# A nanobody against a BrnT family toxin

The starting design is a 122-residue nanobody that meets its target, a BrnT family toxin, with CDR2 and CDR3.

Target sequence: MSHLTFDWDPRKDASNRKKHDVSFNEAKTAFTDEFGRLIADPDHSTDEDRFILLGTSIHSRLLVVCHCVRDGETIRIISARKADKQERKTYEGYRYA

Starting nanobody: DVQLVESGGGSVQAGGSLRLSCAASGRTSSINAMAWFRQAPGKEREFVVAIWWLYRMTSYADSVKGRFTISVDNAKDTVYLQMNSLKPEDTAVYYCAATPRLNPYSDRMDYWGLGTQVTVSS

In silico complex, binder last:
Amino acid sequence: MSHLTFDWDPRKDASNRKKHDVSFNEAKTAFTDEFGRLIADPDHSTDEDRFILLGTSIHSRLLVVCHCVRDGETIRIISARKADKQERKTYEGYRYA
Amino acid sequence: DVQLVESGGGSVQAGGSLRLSCAASGRTSSINAMAWFRQAPGKEREFVVAIWWLYRMTSYADSVKGRFTISVDNAKDTVYLQMNSLKPEDTAVYYCAATPRLNPYSDRMDYWGLGTQVTVSS
Repeated sequence: MSHLTFDWDPRKDASNRKKHDVSFNEAKTAFTDEFGRLIADPDHSTDEDRFILLGTSIHSRLLVVCHCVRDGETIRIISARKADKQERKTYEGYRYA
Repeated sequence: DVQLVESGGGSVQAGGSLRLSCAASGRTSSINAMAWFRQAPGKEREFVVAIWWLYRMTSYADSVKGRFTISVDNAKDTVYLQMNSLKPEDTAVYYCAATPRLNPYSDRMDYWGLGTQVTVSS
């Protein structure tokens, strides 16, 4: 079975763990959530499109995962944090709609 | 509640080309990825290619890269597989599959078609 591949800057993973208590290894597991919501992020219009995933990790935490697609085949994780109350309401609306 | 119907299979000589179609119908609004798989007699089903709509991303198995091209017509909910430079080892039943998941790390495609036969003679 072919799978999405992931990468990230190890320094950003380390700082994200310190700042948000979320590792990028956990963040990538949110991509298997069948109720996850993917949103394009136009506010970061650089030389690459960015996306926001709102999805539940294997540790049962609802995460907001900022990422982009590199070289047409790799998901690069940029940041990850726990969802806030409003984001959780949005997720629950999608899941139970 | 999602139906997938493959078409375009058939017999062709080695070096030839075929174009498969997969039409999706029903409640397709949450589908994030579609893929082609194939299964030859006596072998396990294997991945061929996937396409993710929002990412505009594709992923090909190494064995078909450069020879097969996936494309999509969002207005019709149809995915195409252009197969060029066909080899006898490409002989298989080709299945269309679809999923709401962004990364099915497992074999968890949620919807499957019935398949279309492709036969490549030497």

Numbering runs sequentially along each chain, not by an antibody scheme. All structures, and every gain or loss in binding, are computed predictions that no experiment has checked.

CDR2 lies against the target's strands and neighbouring loops. Binder Y55 reaches target L38, F51, H67, V69 and I75, and hydrogen-bonds to H67. Beside it, binder L54 rests on target L38 and F51, binder M57 spans target L4, V69, G72 and E73, and binder W52 touches target L4. Binder S59 hydrogen-bonds to target S2.

In CDR3, R101 forms a salt bridge with target E34 and L102 leans on target L38. Binder N103, Y105 and D107 run along the target's N-terminal residues, with Y105 also reaching target T32.

Each trial changes the nanobody and is compared with the baseline, the best design up to that point.

## The face around target L38

Trial 1, Y55E/L102F, scores below the baseline. The variant cannot be placed reliably on the target, so its new contacts are unknown. Glutamate at CDR2 position 55 would put a charge where the tyrosine ring covers mostly nonpolar target side chains, and burying a charge is costly. Phenylalanine at CDR3 position 102 adds bulk next to target L38. Either could be responsible.

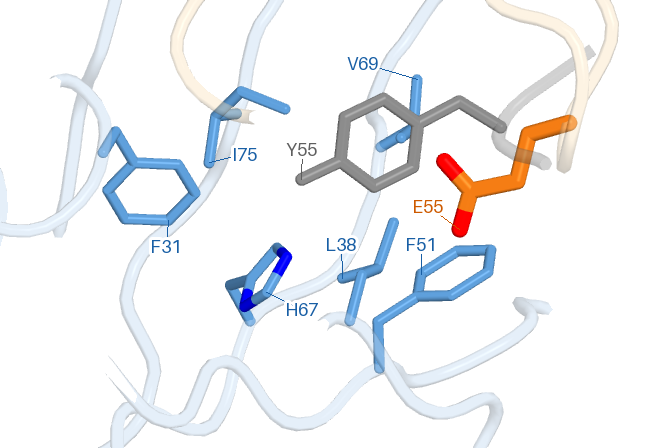
Y55E overlaid on the baseline complex near target L38, F51, H67, V69 and I75, with the old side chain gray, the new one orange and target residues blue. Only one of the repeated predictions is pictured each time, with dashes for its possible hydrogen bonds; the text goes by what most predictions agree on, which may be fewer bonds.

Trial 2 makes the single change L102A and scores about level with the baseline. Alanine still touches target L38, as leucine does. The longer side chain therefore seems to add little here, and a methyl group is enough to keep the contact. The baseline retains leucine.

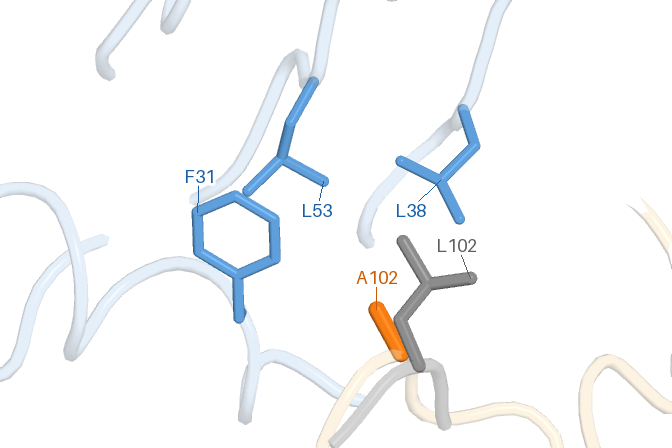
L102A beside target F31, L38 and L53.

In trial 3, Y55I/T58I, the score hardly moves. Isoleucine at 55 keeps only target L38 from the tyrosine's contacts and cannot make the hydrogen bond to target H67. Binder T58, also in CDR2, grazes target G72 and E73, while its replacement has no consistent partner. The nanobody docks differently, so the tie compares two arrangements and does not show that isoleucine can do the tyrosine's job. Neither change is kept.

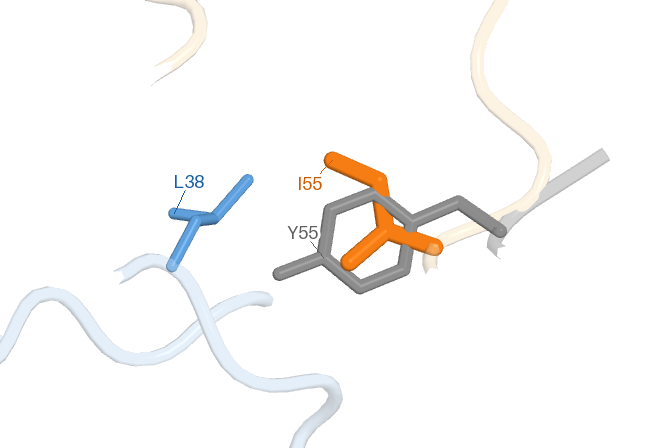
Y55I and target L38, with the old binder overlaid on the variant's placement.

## CDR3 and the target's N-terminus

Trial 4 combines L102G/Y105H/D107E and is inferior by the score. No dependable complex emerges. In the baseline, these CDR3 residues touch target L38, target H3 and T32, and target M1, respectively. Glycine removes the side chain and loosens the backbone, histidine offers a smaller, more polar ring, and glutamate extends the negative charge outward. Added loop flexibility may matter, but the three effects cannot be separated.

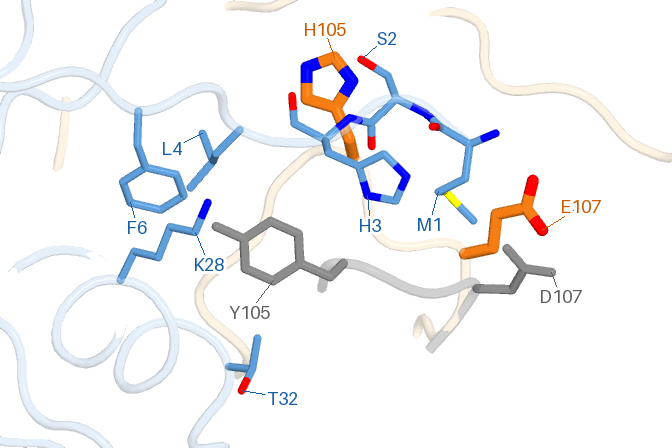
Y105H/D107E overlaid on the baseline complex near target M1, S2, H3, L4 and T32.

With L54F/M57D/Y105F, trial 5 scores below the baseline. Its docking is too uncertain to read. Phenylalanine at 54 needs more room against target L38 and F51, and at 105 it drops the hydroxyl from the ring beside target H3 and T32. Aspartate at 57 looks the poorest chemical match, bringing a negative charge toward nonpolar target L4 and V69 and acidic target E73, though this trial does not isolate it.

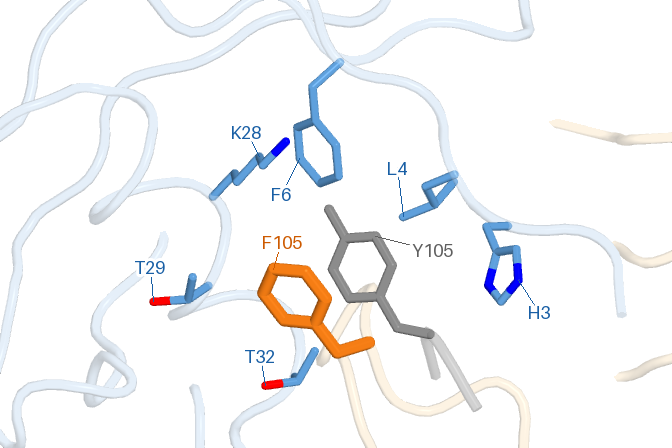
Y105F overlaid on the baseline complex near target H3, L4, F6 and T32.

Trial 6, Y55F/P104S/Y105F, is inferior by the score, and again the nanobody has no well-defined position. Phenylalanine at 55 preserves the ring but lacks the hydroxyl needed for the hydrogen bond to target H67. Binder P104 only brushes target H3, yet replacing it with serine could relax the shape of CDR3. The loss of the Y105 hydroxyl is a third possible cause.

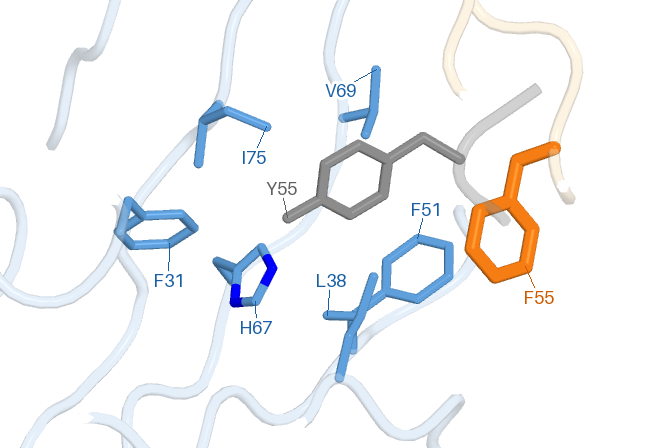
Y55F overlaid on the baseline complex among target L38, F51, H67, V69 and I75.

## The patch at target L4 and V69

Trial 7 introduces M57Q/N103Y/S106Q, which scores below the baseline. The prediction settles on no clear arrangement. Glutamine is close to methionine in length but would bring a polar amide to target L4 and V69. In CDR3, tyrosine is much bulkier than the N103 that touches target L4, and glutamine lengthens a serine that just skims target M1. Both polarity and crowding are plausible explanations.

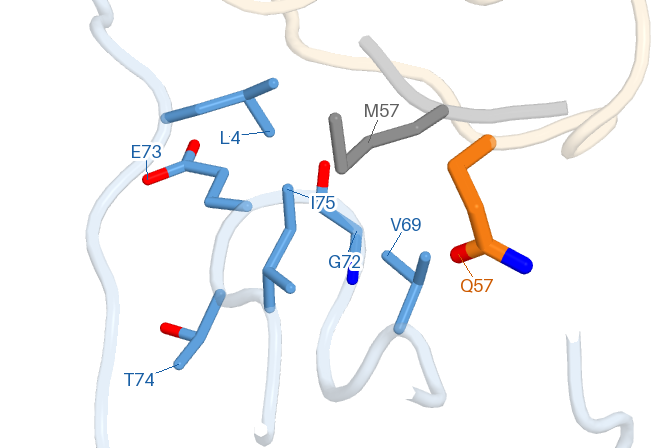
M57Q near target L4, V69, G72, E73 and I75.

M57R alone, in trial 8, is inferior by the score. With no trustworthy placement, there is no evidence that arginine pairs with nearby target E73. This time the loss belongs to one position. Methionine's contacts with target L4 and V69 suggest that the site prefers a nonpolar side chain to a long, charged one, which also fits the aspartate and glutamine variants.

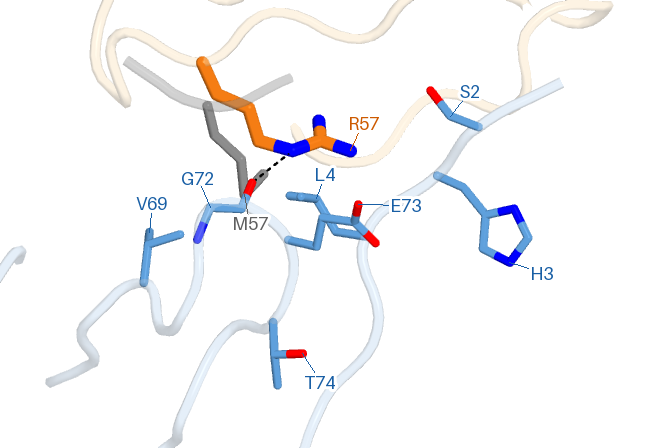
M57R near target L4, V69, G72 and E73.

## The edge from target H3 to E34

Trial 9, N103S/S106T, scores much the same as the baseline. Binder position 103 gives up target L4 for a faint touch on target F31, and position 106 loses its marginal contact with target M1. The salt bridge between binder R101 and target E34 disappears too. These CDR3 contacts appear to carry little weight in this arrangement. The changes are not adopted.

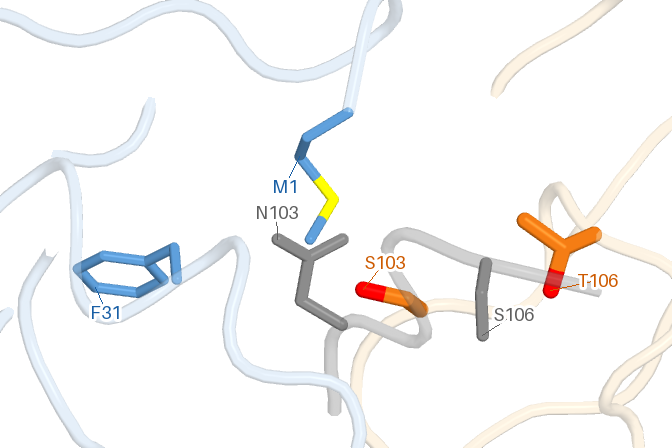
N103S/S106T near target M1 and F31, with the old binder overlaid on the variant's placement.

For R101N/Y105S in trial 10, the score is essentially unchanged. Asparagine stays against target E34 but has no charge to form the salt bridge. Serine at 105 keeps only a light touch on target H3 and no longer reaches target T32. Neither the ion pair nor the ring seems essential, perhaps because water competes well for contacts at an interface's edge. The baseline stands.

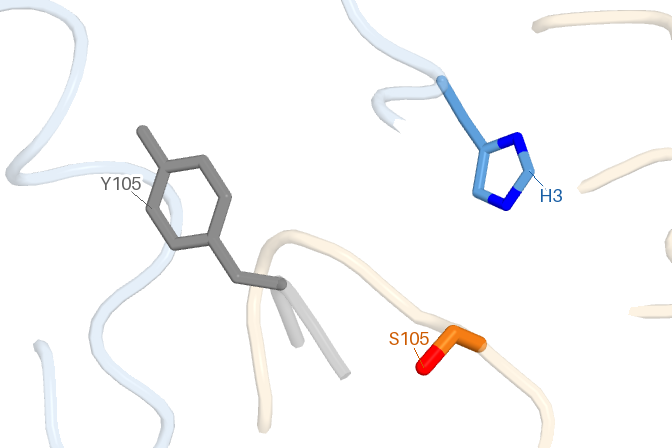
Y105S and target H3, with the old binder overlaid on the variant's placement.

Trial 11, M57P/Y105E, scores below the baseline and yields no credible docking. Proline constrains the CDR2 backbone and lacks methionine's reach across target L4, V69, G72 and E73. Glutamate puts a charge where the binder's ring meets target H3 and T32. Since trial 10 tolerates losing that ring, the proline or the new charge is the likelier cause.

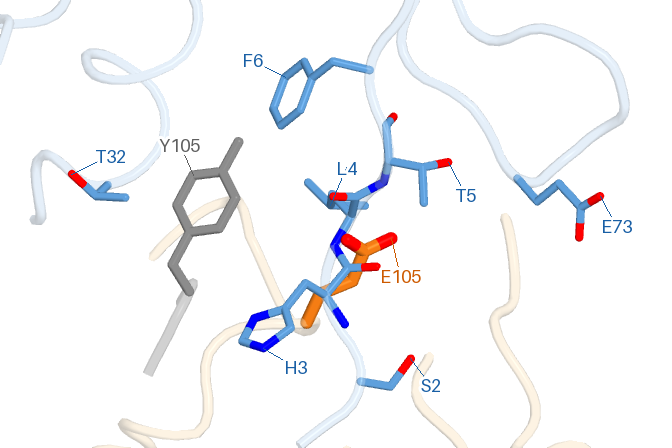
Y105E overlaid on the baseline complex near target S2, H3, L4 and T32.

## CDR2 and the loop from target E34 to L38

Trial 12 pairs W52Q/Y55R and is inferior by the score. The binding geometry is left unresolved. Both changes remove aromatic rings from CDR2: glutamine offers target L4 less nonpolar surface than tryptophan, and arginine carries a charge toward target L38, F51, V69 and I75. As in trial 1, a charge at 55 accompanies a loss, but it is not tested alone.

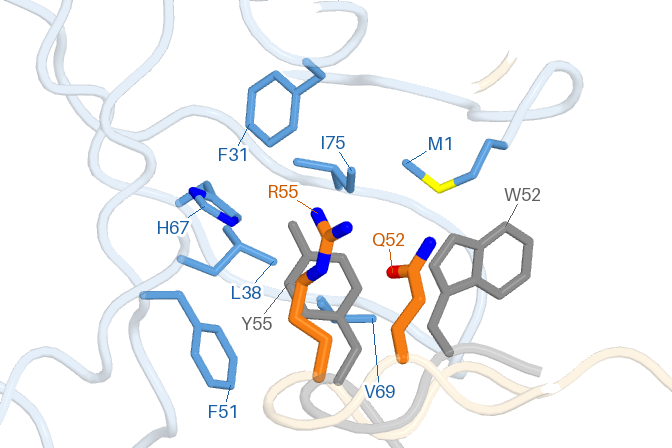
W52Q/Y55R near target L38, F51, H67, V69 and I75.

Trial 13, L54K/R101S, scores far above the baseline. Lysine at 54 keeps the contact with target L38, presumably through its hydrocarbon stem, and lets go of target F51. Serine at 101 still touches target E34, without the salt bridge. The nanobody shifts, bringing binder P100 against target R37 and binder N103 against target T32.

A shorter residue at 101 may let CDR3 settle closer to this loop. However, asparagine there brings no gain in trial 10, and neither change is tested alone, so the credit goes to the pair. Both enter the baseline.

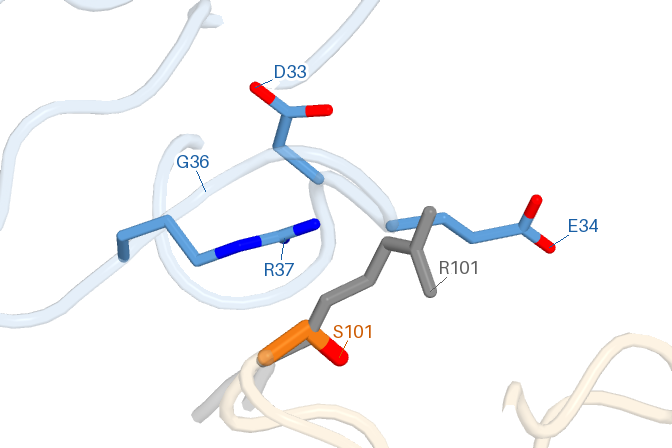
R101S beside target D33, E34, G36 and R37, with the old binder overlaid on the variant's placement.

## Binder positions 57 and 59 beside the target's N-terminus

Trial 14 applies S59T/Y105S and scores below the new baseline. At CDR2 position 59, threonine skims target H3 just as serine now does. Serine at 105 trades the tyrosine's contact with target H3 for a slight one with target M1, while binder M57 gains target I75. The thinner cover on target H3 or threonine's extra methyl could be the cost, but the contacts do not settle it.

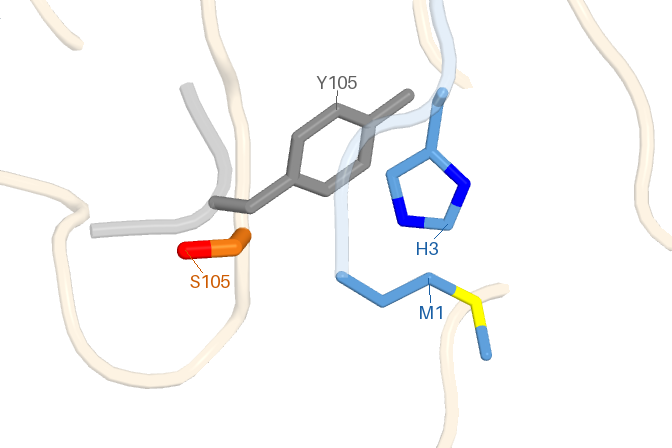
Y105S near target M1 and H3.

Trial 15, M57I/S59T/Y105S, is inferior by the score. The baseline methionine touches target V69, G72 and E73, and isoleucine exchanges G72 for the nonpolar L4 and I75. Binder T59 just reaches target S2, and binder S105 just reaches target H3. Meanwhile CDR3 loses three contacts: P100 with target R37, S101 with target E34 and L102 with target F31. A snugger fit at 57 may be outweighed by that loosening.

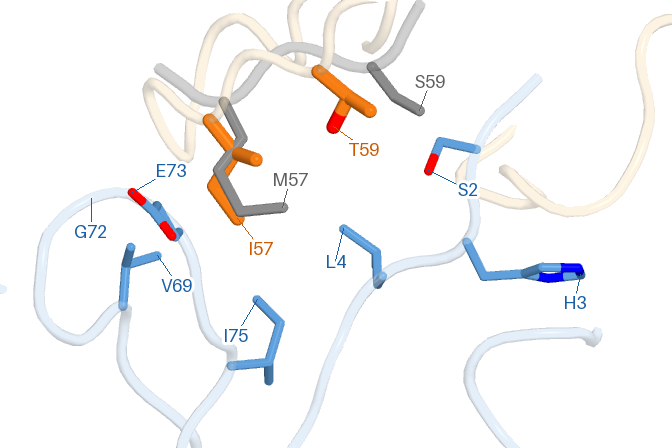
M57I/S59T near target S2, H3, L4, V69, E73 and I75.

Trial 16, M57I/S59T, scores far below the baseline. The nanobody cannot be positioned with any certainty, so no new contacts explain the drop. Both new residues branch close to the backbone and might crowd the target's N-terminal segment while binder Y105 remains. S59T is common to trials 14 through 16, which makes it suspect, although it never appears alone.

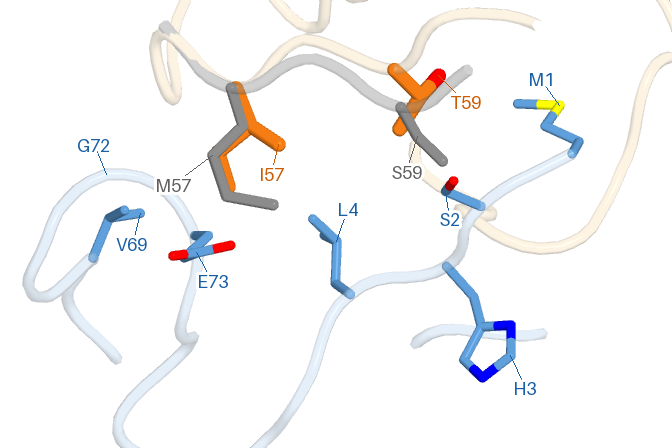
M57I/S59T near target S2, H3, L4, V69 and E73.

## Around target H3 and L4

Trial 17 makes one CDR3 change, P104V, and is superior by the score. Proline has no consistent target contact in the baseline, whereas valine rests against target H3. Binder W52 now meets H3 too, and binder Y105 hydrogen-bonds to the backbone of target M1 and S2. Valine probably supplies a nonpolar surface for the histidine ring while letting the loop adjust. P104V is carried forward.

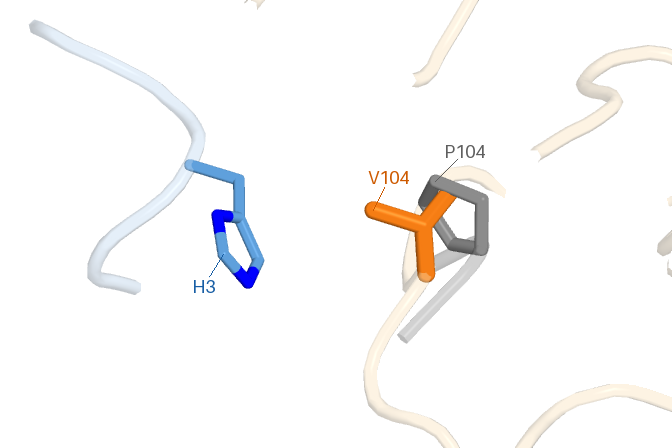
P104V beside target H3.

With M57I/Y105S/R108A, trial 18 scores above the baseline. Methionine at this stage touches only target G72 and E73, while isoleucine reaches target L4, V69, E73 and I75. Serine at 105 gives up the tyrosine's contacts with target M1, S2 and H3, including the backbone hydrogen bonds. Alanine at CDR3 position 108 loses a salt bridge to target E34 and only grazes that residue.

Better nonpolar packing at 57 may outweigh these losses, though no change is isolated. M57I and Y105S also appear in the lower-scoring trial 15, so context matters: here the binder has S59, V104 and A108. All three changes are kept.

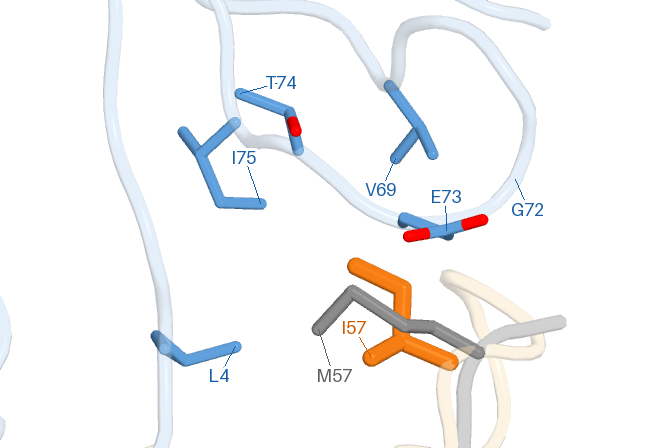
M57I among target L4, V69, E73 and I75.

## What the predictions favor at this interface

The best design comes from trial 18 and carries L54K/M57I/R101S/P104V/Y105S/R108A. It scores far above the starting design, and its interface is predicted with confidence.

Final nanobody: DVQLVESGGGSVQAGGSLRLSCAASGRTSSINAMAWFRQAPGKEREFVVAIWWKYRITSYADSVKGRFTISVDNAKDTVYLQMNSLKPEDTAVYYCAATPSLNVSSDAMDYWGLGTQVTVSS

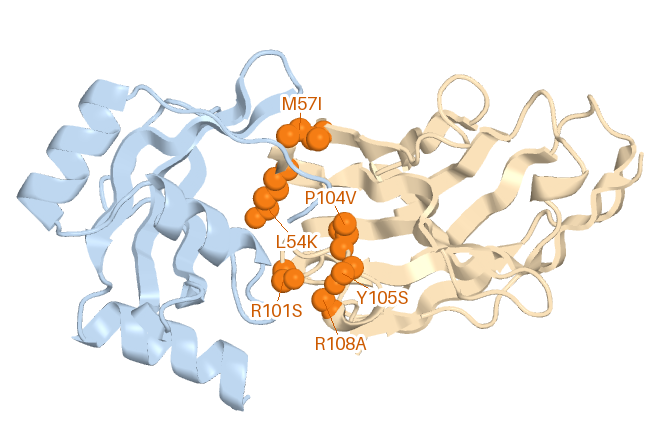
The final complex, with the target pale blue, the binder pale orange and the side chains that differ from the start as orange spheres.

The predictions favor a largely nonpolar CDR2 core. Tyrosine at binder 55 covers target L38, F51, V69 and I75 while hydrogen-bonding to target H67. Position 57 suits methionine or, in the right surroundings, isoleucine against target L4, V69 and I75. Position 54 accepts lysine beside target L38.

At the target's N-terminus, the favored design surrounds H3 with binder W52, V104 and framework F47, while binder S59 hydrogen-bonds to the H3 backbone. Valine at 104 is the only gain traced to a single change.

Along the rest of CDR3, close contact appears to count for more than charge pairing. Binder P100 meets target R37, small S101 meets target E34, and N103 hydrogen-bonds to the backbone of target T32. Binder L102 touches target F31 and L38, although alanine serves equally well in the starting design. The final design does without the salt bridges to target E34 and the ring at binder 105.

The clearest thing to avoid is arginine at binder 57. On weaker evidence from combined changes, the predictions also disfavor aspartate, glutamine or proline at 57, a charge at 55, and threonine at 59.